Reading a minibinder interface on a Streptomyces Tat pathway signal protein

A tryptophan sat on one strand of the target site, surrounded by tyrosines in a broad aromatic surface with glutamates nearby. The target was a Tat pathway signal protein from Streptomyces, possibly a single domain of it, and the binder was a helical miniprotein of 94 residues. All structures and outcomes here were computed by a prediction model, and none was confirmed by experiment.

Target sequence: MRFGRVSTMCGVFAATAATVLGAAPQASAAGHWESPWRSYAEYRYTSSDWKGARSYIEISWNSSDKASVYGYARDTKGDGYGALAQVMYDYWNGSRWVHTQRTLARTSGGKGDEQWNYGKHATVKVRNVWLRTCMWNATGTICEGGAH

Starting binder: MNKDALRLLVHMVGFKLYLSMSKKVRKELKEEVKELPEKDIKKYAKGMLKEFTPQFRALLRKYLGKKIKLSEKEELEIMIEIVKLYKEKIHQFD

Predicted complex (target, then binder):
């Protein structure tokens, strides 16, 4: 997850397709998660070690489909892959619940690197918030099968 | 407490303590820790304990559970690590 950042990359979408509408930024995917953390009535935390990666999440939520997330990813092996903590959830798009996922945090600094997301609240209704540990490199991302 | 558990506790308590502060206090903290020399960290942590002991202890109870009781020396050691965390990472908290 990338809080506070805006991609200016002009791949297929933004600037190179300047003639393109500036097709809705991936921000349509505009971040379902924004600073700061907000505490709600319910609370849990969990972690997962999977291959060369460890992830952790703290989740607070309520019966009105509000939630906040906070956590980290840590690279536990020097095997050329980074660690990636993925938050999985459903969000309300105005008409139905849609399952999706976002990167909570990821590492690029090698074994022992640990990167934190210091807390965000959902800007849309969300439910069923789960953690998944993944590994990533330049060719892609591979995730564990389960969720936590 | 082992090194990994302490690191997690420092991050969780340090971040939540930051969130418990007013916007004005957060701004002052950011400015002060930026220029805080290493030799002064312990003194600064003592000052933070003096100002924030109730909030800090409530967070410790939350994450450690009610059965674990820390000495004042241990509390200071954790706050020293929290000040170090702030020096390093506080600009990522917003």
């Amino acid at each position: 997850m990338r809080f506070g950042r805006v991609s200016t990359m002009c791949g297929v979408f933004a600037a190179t397709a300047a003639t393109v509408l500036g097709a809705a930024p991936q921000a349509s995917a505009a971040g379902h998660w924004e600073s700061p953390w907000r505490s709600y009535a319910e609370y849990r935390y969990t972690s997962s070690d999977w291959k060369g990666a460890r992830s952790y999440i703290e989740i607070s939520w309520n019966s009105s489909d509000k939630a906040s997330v906070y956590g980290y990813a840590r690279d536990t092996k020097g095997d050329g892959y980074g660690a990636l903590a993925q938050v999985m959830y459903d969000y309300w798009n105005g008409s139905r619940w849609v399952h999706t996922q976002r990167t909570l945090a990821r590492t690029s600094g090698g074994k022992g690197d640990e990167q934190w997301n210091y807390g965000k609240h959902a800007t849309v209704k969300v439910r069923n918030v789960w953690l998944r540990t993944c590994m990533w490199n330049a060719t892609g991302t591979i995730c564990e099968g389960g969720a936590h | 407490m082992n090194k990994d558990a302490l690191r997690l506790l420092v991050h969780m308590v340090g971040f939540k303590l930051y969130l418990s502060m007013s916007k004005k206090v957060r701004k002052e903290l950011k400015e002060e820790v930026k220029e805080l020399p290493e030799k002064d960290i312990k003194k600064y942590a003592k000052g933070m304990l003096k100002e924030f002991t109730p909030q800090f202890r409530a967070l410790l109870r939350k994450y450690l559970g009610k059965k674990i009781k820390l000495s004042e020396k241990e509390e200071l050691e954790i706050m020293i690590e929290i000040v170090k965390l702030y020096k390093e990472k506080i600009h990522q908290f917003d």

That tryptophan was the target's W116. In the starting model, the binder's first helix laid L8 and H11 against it, with M12 on target Y56, F15 among W37, Y70, Y118 and G119, and L19 on W37. Binder R7 and K16 formed salt bridges with target E114 and E58. Each step below mutated the incumbent, the best design so far, and mutations always refer to the binder.

In step 1, M12R+K43E+K62M strengthened predicted binding. In the first helix, R12 kept methionine's contact with target Y56 and added a hydrogen bond to it and a salt bridge with E58. Arginine can do both because its long stem ends in a charged hydrogen-bond donor. In the third helix, binder position 43 stayed clear of the target, while position 62 lost its contact with target Y43. The binder also shifted, bringing its L8 onto Y56. R12 was the likeliest contributor, though it was not tested alone, and all three mutations entered the incumbent.

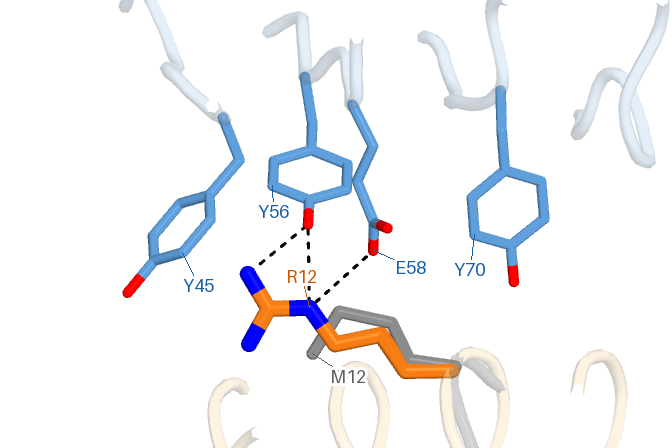
M12R by target Y45, Y56, E58 and Y70, with the old binder laid onto the new pose, the old side chain gray, the new one orange and target residues blue. Only one of the repeated predictions is pictured each time, with dashes for its possible hydrogen bonds; the text goes by what most predictions agree on, which may be fewer bonds.

With L19W in step 2, the complex was predicted to form more readily. Leucine had touched only target W37, whereas tryptophan covered P36 as well, probably because its broad ring suited the flat proline and tryptophan of this loop. Binder K16 and Y63 gained contacts with target Y43 and Y45 respectively, and R12 lost its salt bridge. W19 was carried forward.

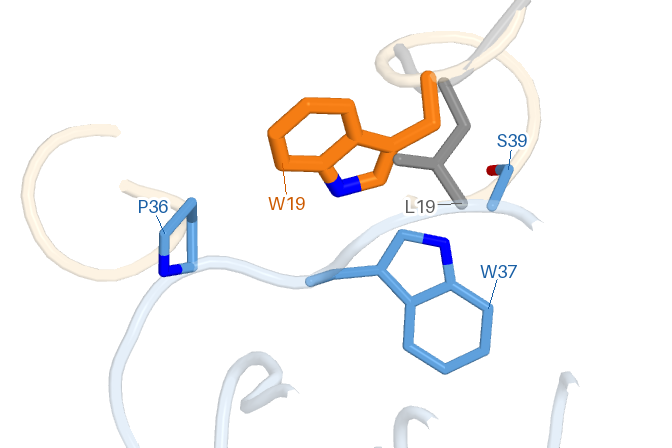
L19W by target P36, W37 and S39, with the old binder laid onto the new pose.

Carrying R7E+L8K+K16F in step 3, the binder was severely impaired in predicted binding relative to the incumbent. No reliable placement emerged, so only the old contacts offered clues. R7 had paired with target E114, which a glutamate would tend to repel. L8 had nestled among target Y56, Y72 and W116, an awkward place to bury a charge, and K16 had rested on Y43. The damage could not be assigned to any one mutation.

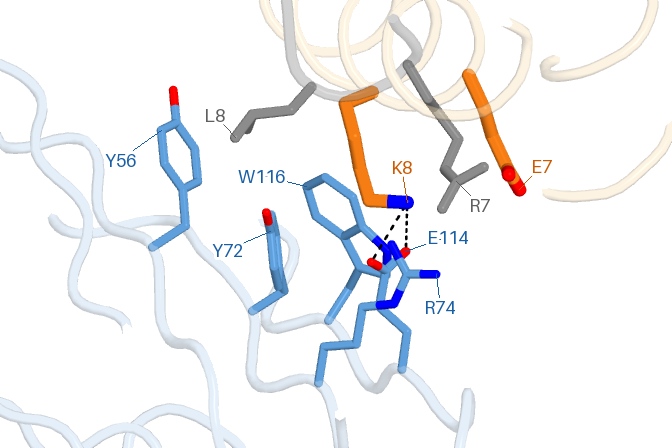
L8K and R7E by target Y56, Y72, R74, E114 and W116.

Introducing R12Y in step 4 brought a steep decline in predicted binding. Arginine had lain along target Y45 and Y56, hydrogen-bonding to the latter, and with tyrosine the model could not settle on a pose. A rigid ring may have fitted poorly where flexible methionine and arginine had both found room.

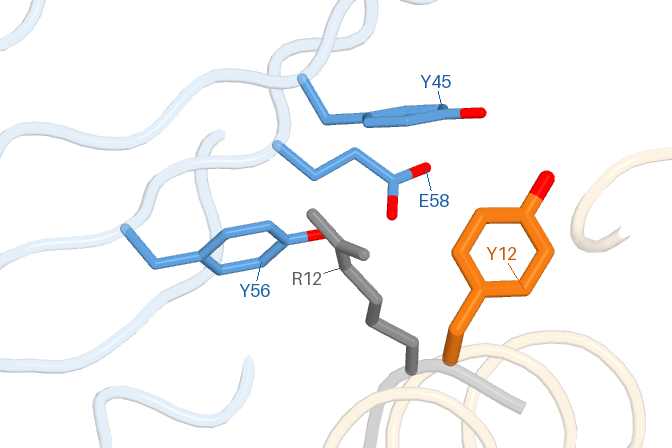
R12Y by target Y45, Y56 and E58.

In step 5, Q92Y left predicted binding essentially unchanged. This position in the fourth helix touched target Y118 as either glutamine or tyrosine. New contacts elsewhere, from binder E28 to target R2 and binder Y44 to target M1, brought no evident gain, and the incumbent stood.

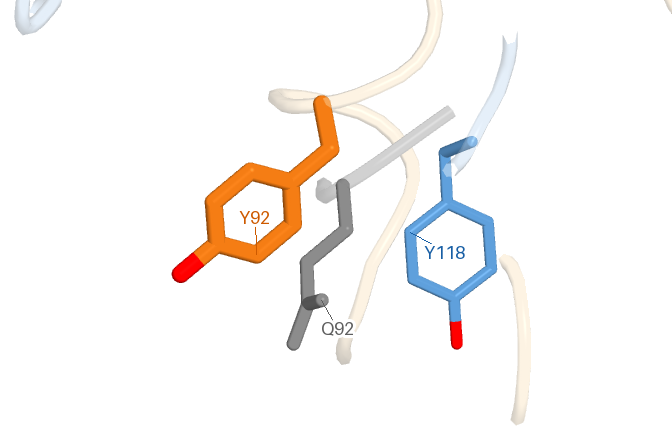
Q92Y by target Y118.

With Q92E in step 6, the complex was expected to form about as readily as before. Glutamate also rested on target Y118. Since an amide, a ring and an acid all served, the position seemed to ask little of its side chain. Q92 stayed.

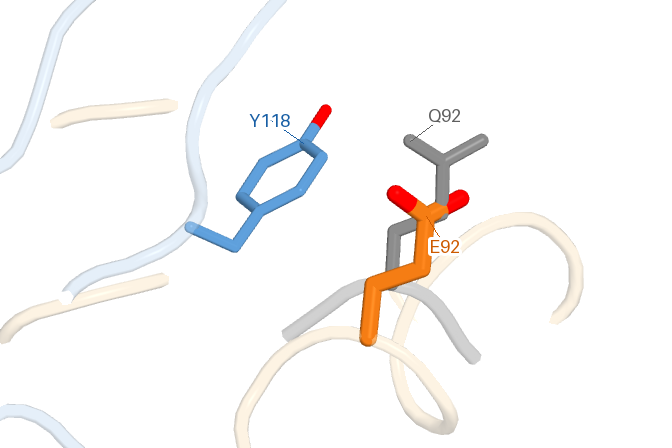
Q92E by target Y118.

Carrying K89Y in step 7, the binder was impaired in modelled binding. Both side chains lay against target Y118 from the fourth helix. Binder K16 moved from target Y43 to W37, and the contacts with target M1 and R2 seen in step 5 reappeared. None of this clearly explained the loss, and K89 was retained.

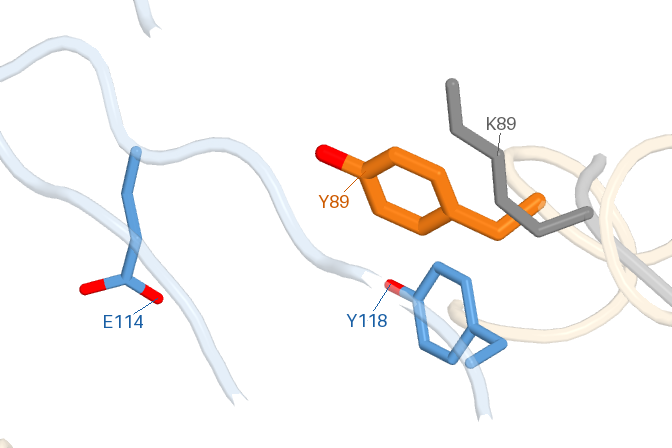
K89Y by target E114 and Y118.

Introducing L36P+F52N+K89R in step 8 produced a decline in predicted binding. Binder position 36, in a loop, had no lasting target contact either way, and R89 still met target Y118. Asparagine in the third helix, however, gave up the hydrophobic contact between F52 and target F3. As the binder shifted, its R12 regained target E58 and its K16 swapped Y43 for W37, but W19 left W37 and Y63 left Y45. The lost aromatic contacts were a plausible cause, without singling out a mutation.

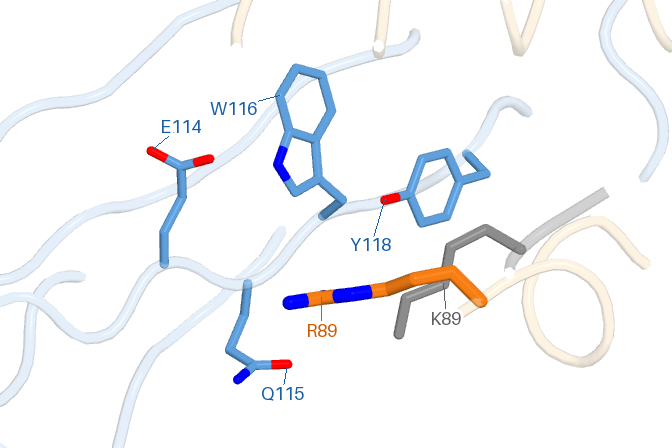
K89R by target E114, Q115, W116 and Y118.

In step 9, H11N+L29H+D94E greatly weakened predicted binding. Asparagine kept histidine's hydrogen bonds with target Y70 and Y118 and still touched W116, but it lost the hydrogen bond to W116 and the packing against Y118. In the second helix, H29 lost leucine's faint touch on target F3, while terminal E94 gained a backbone hydrogen bond with target S35. The pose moved, again restoring binder R12's salt bridge and pulling W19 off target W37. Histidine's ring may have mattered, but the companion mutations left that uncertain.

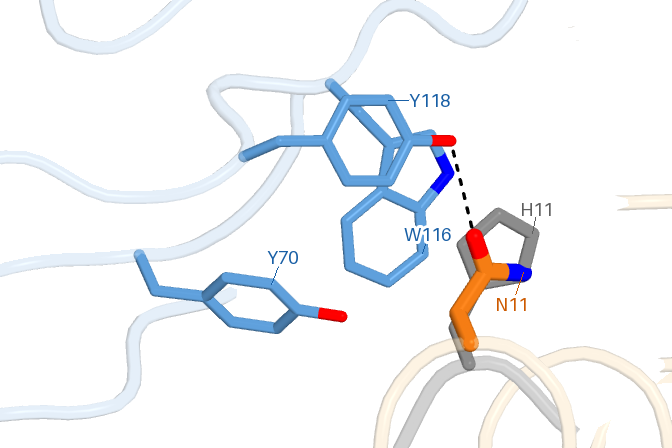
H11N by target Y70, W116 and Y118.

With F93W+D94E in step 10, the complex was predicted to form far less readily. In the fourth helix, W93 met target Y118 as phenylalanine had, and E94 only grazed target S35. The binder moved and its K89 lost Y118, which new contacts with target M1 and E58 did not offset. The larger ring may have crowded its neighbours, although D94E, present in both this decline and the previous one, was also a suspect.

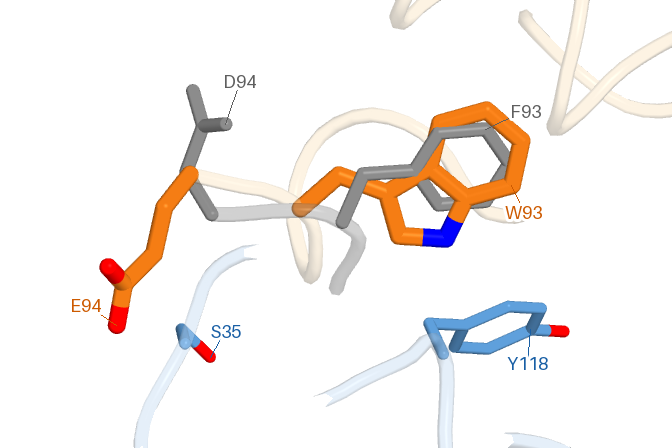
F93W and D94E by target S35 and Y118, with the old binder laid onto the new pose.

Carrying R12W in step 11, the binder was badly impaired in computed binding. Arginine's contacts with target Y45 and Y56 gave way to a complex with no trustworthy arrangement. Together with R12Y, this suggested that an aromatic patch on the target need not welcome an aromatic partner.

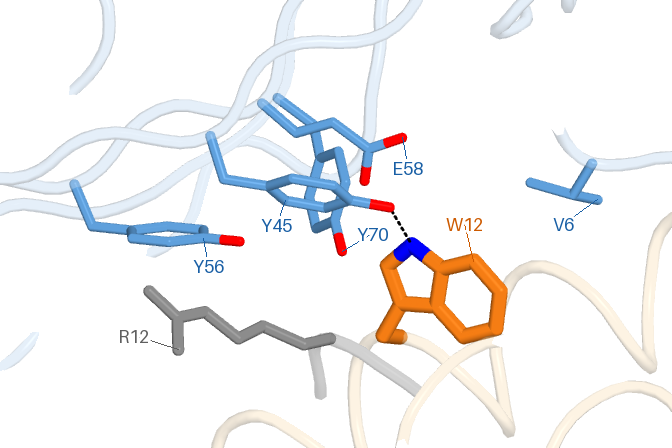
R12W by target V6, Y45, Y56, E58 and Y70.

Introducing D40W in step 12 gave no real change in predicted binding. Aspartate in the third helix had made no steady contact, while tryptophan reached target F3 in an altered pose. An added hydrophobic contact did not guarantee a gain, and the incumbent kept D40.

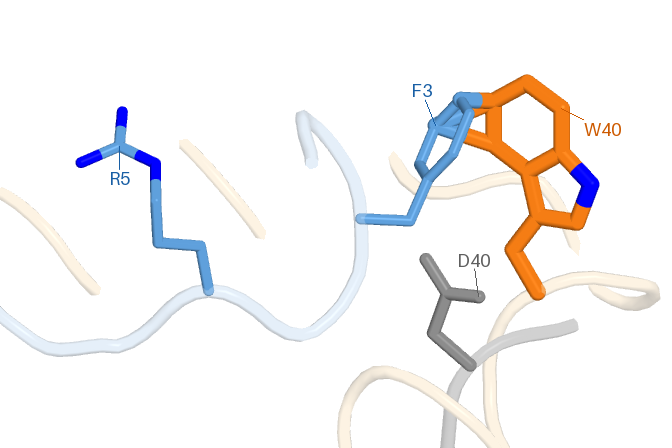
D40W by target F3 and R5.

In step 13, F15I strengthened predicted binding. Phenylalanine, in the first helix, had touched target W37, Y70 and Y118, and isoleucine exchanged W37 for W116. The binder resettled so that its K16 lay on target Y70, its Y63 hydrogen-bonded to Y70, and its W19 hydrogen-bonded to the backbone of Y118. Binder H11 let go of Y70 and Y118 but held W116. The smaller, branched side chain perhaps let the helix seat better among the rings, and this design became the incumbent.

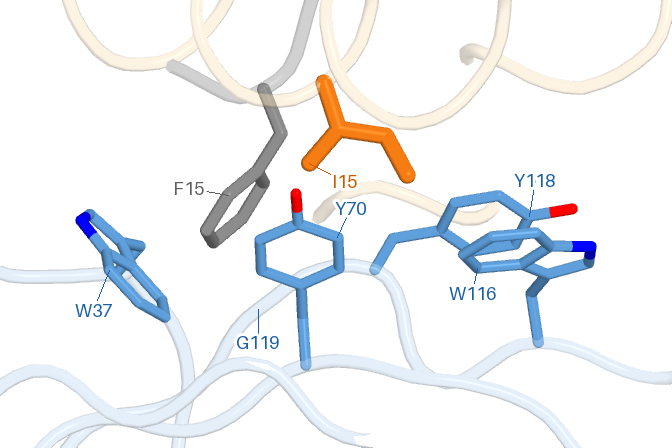
F15I by target W37, Y70, W116, Y118 and G119.

With K16R+K46R in step 14, the complex was expected to form more readily. Lysine 16 of the binder had by then paired with target E58 and touched Y70. Arginine kept both and also reached W37 as the pose adjusted, consistent with its flat, charged end lying well against aromatic rings. Position 46, in the third helix, had no steady target contact before or after. R16 therefore looked responsible, but the two were tested only together, and both were kept.

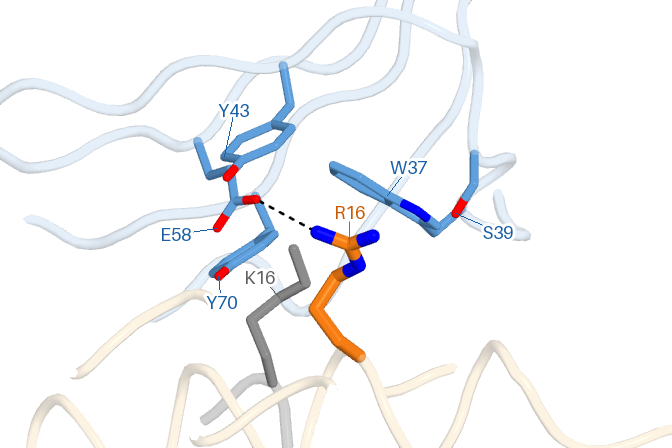
K16R by target W37, S39, Y43, E58 and Y70.

Carrying P37K in step 15, the binder was about level with the incumbent in predicted binding. Neither side chain engaged the target from this binder loop, which probably explained the indifference. Proline remained.

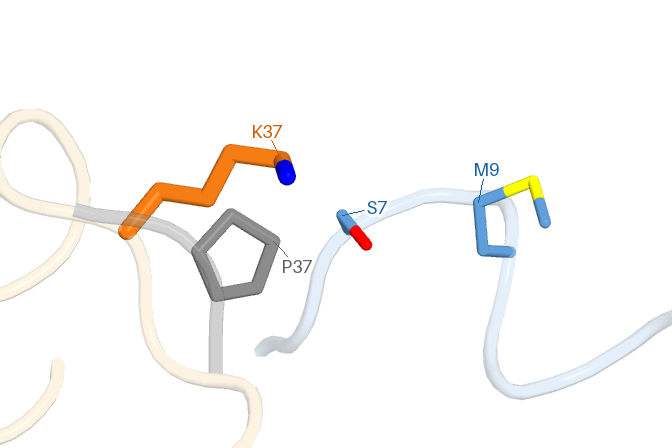
P37K with target S7 and M9.

Introducing W19Y in step 16 led to a decline in predicted binding. Tyrosine kept the same partners, lying on target P36 and W37 and hydrogen-bonding to the backbone of Y118, so the contacts alone did not explain the drop. As with leucine earlier, the smaller side chain may have covered the loop less fully.

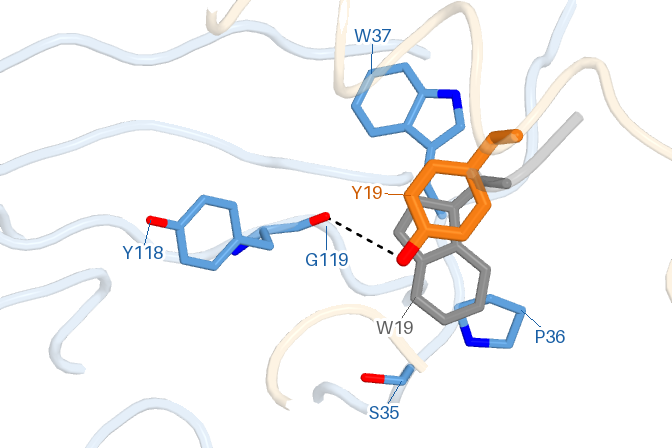
W19Y by target S35, P36, W37, Y118 and G119.

The best design was the incumbent from step 14, carrying M12R+F15I+K16R+L19W+K43E+K46R+K62M. Its interface was modelled with confidence, and its predicted binding was far better than that of the start.

Final binder: MNKDALRLLVHRVGIRLYWSMSKKVRKELKEEVKELPEKDIKEYARGMLKEFTPQFRALLRMYLGKKIKLSEKEELEIMIEIVKLYKEKIHQFD

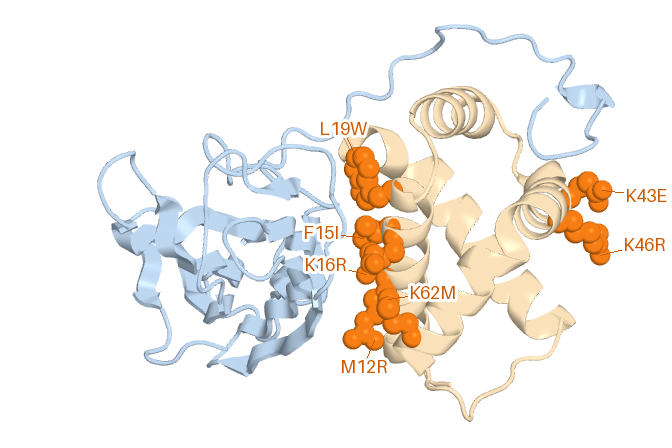
The whole final complex, with the target pale blue, the binder pale orange and the side chains that differ from the start as orange spheres.

The predictions favored a first helix that matched each part of the aromatic surface with a different side chain. Single mutations supported tryptophan at binder position 19 over target P36 and W37, compact isoleucine at 15 among Y70, W116 and Y118, and flexible arginine over large rings at 12, beside Y45 and Y56. Combined mutations gave less direct support for arginine at 16 by target E58, a positive charge at 7 by E114, a hydrophobic residue at 8, and histidine at 11 bonded to W116.

Around that core, binder Y63 hydrogen-bonded to target E58 and Y70, and M62 ended up against Y43. Binder V25, Y44, M48 and F52 gathered around target F3, while E28 and E51 paired with R2. Binder K89, Q92 and F93 met target Y118, with position 92 proving tolerant. The predictions argued against bulky aromatics at binder position 12, smaller replacements for W19 and tyrosine at 89, and more tentatively against new charges at 7 and 8, a polar residue at 52, or F93W and D94E.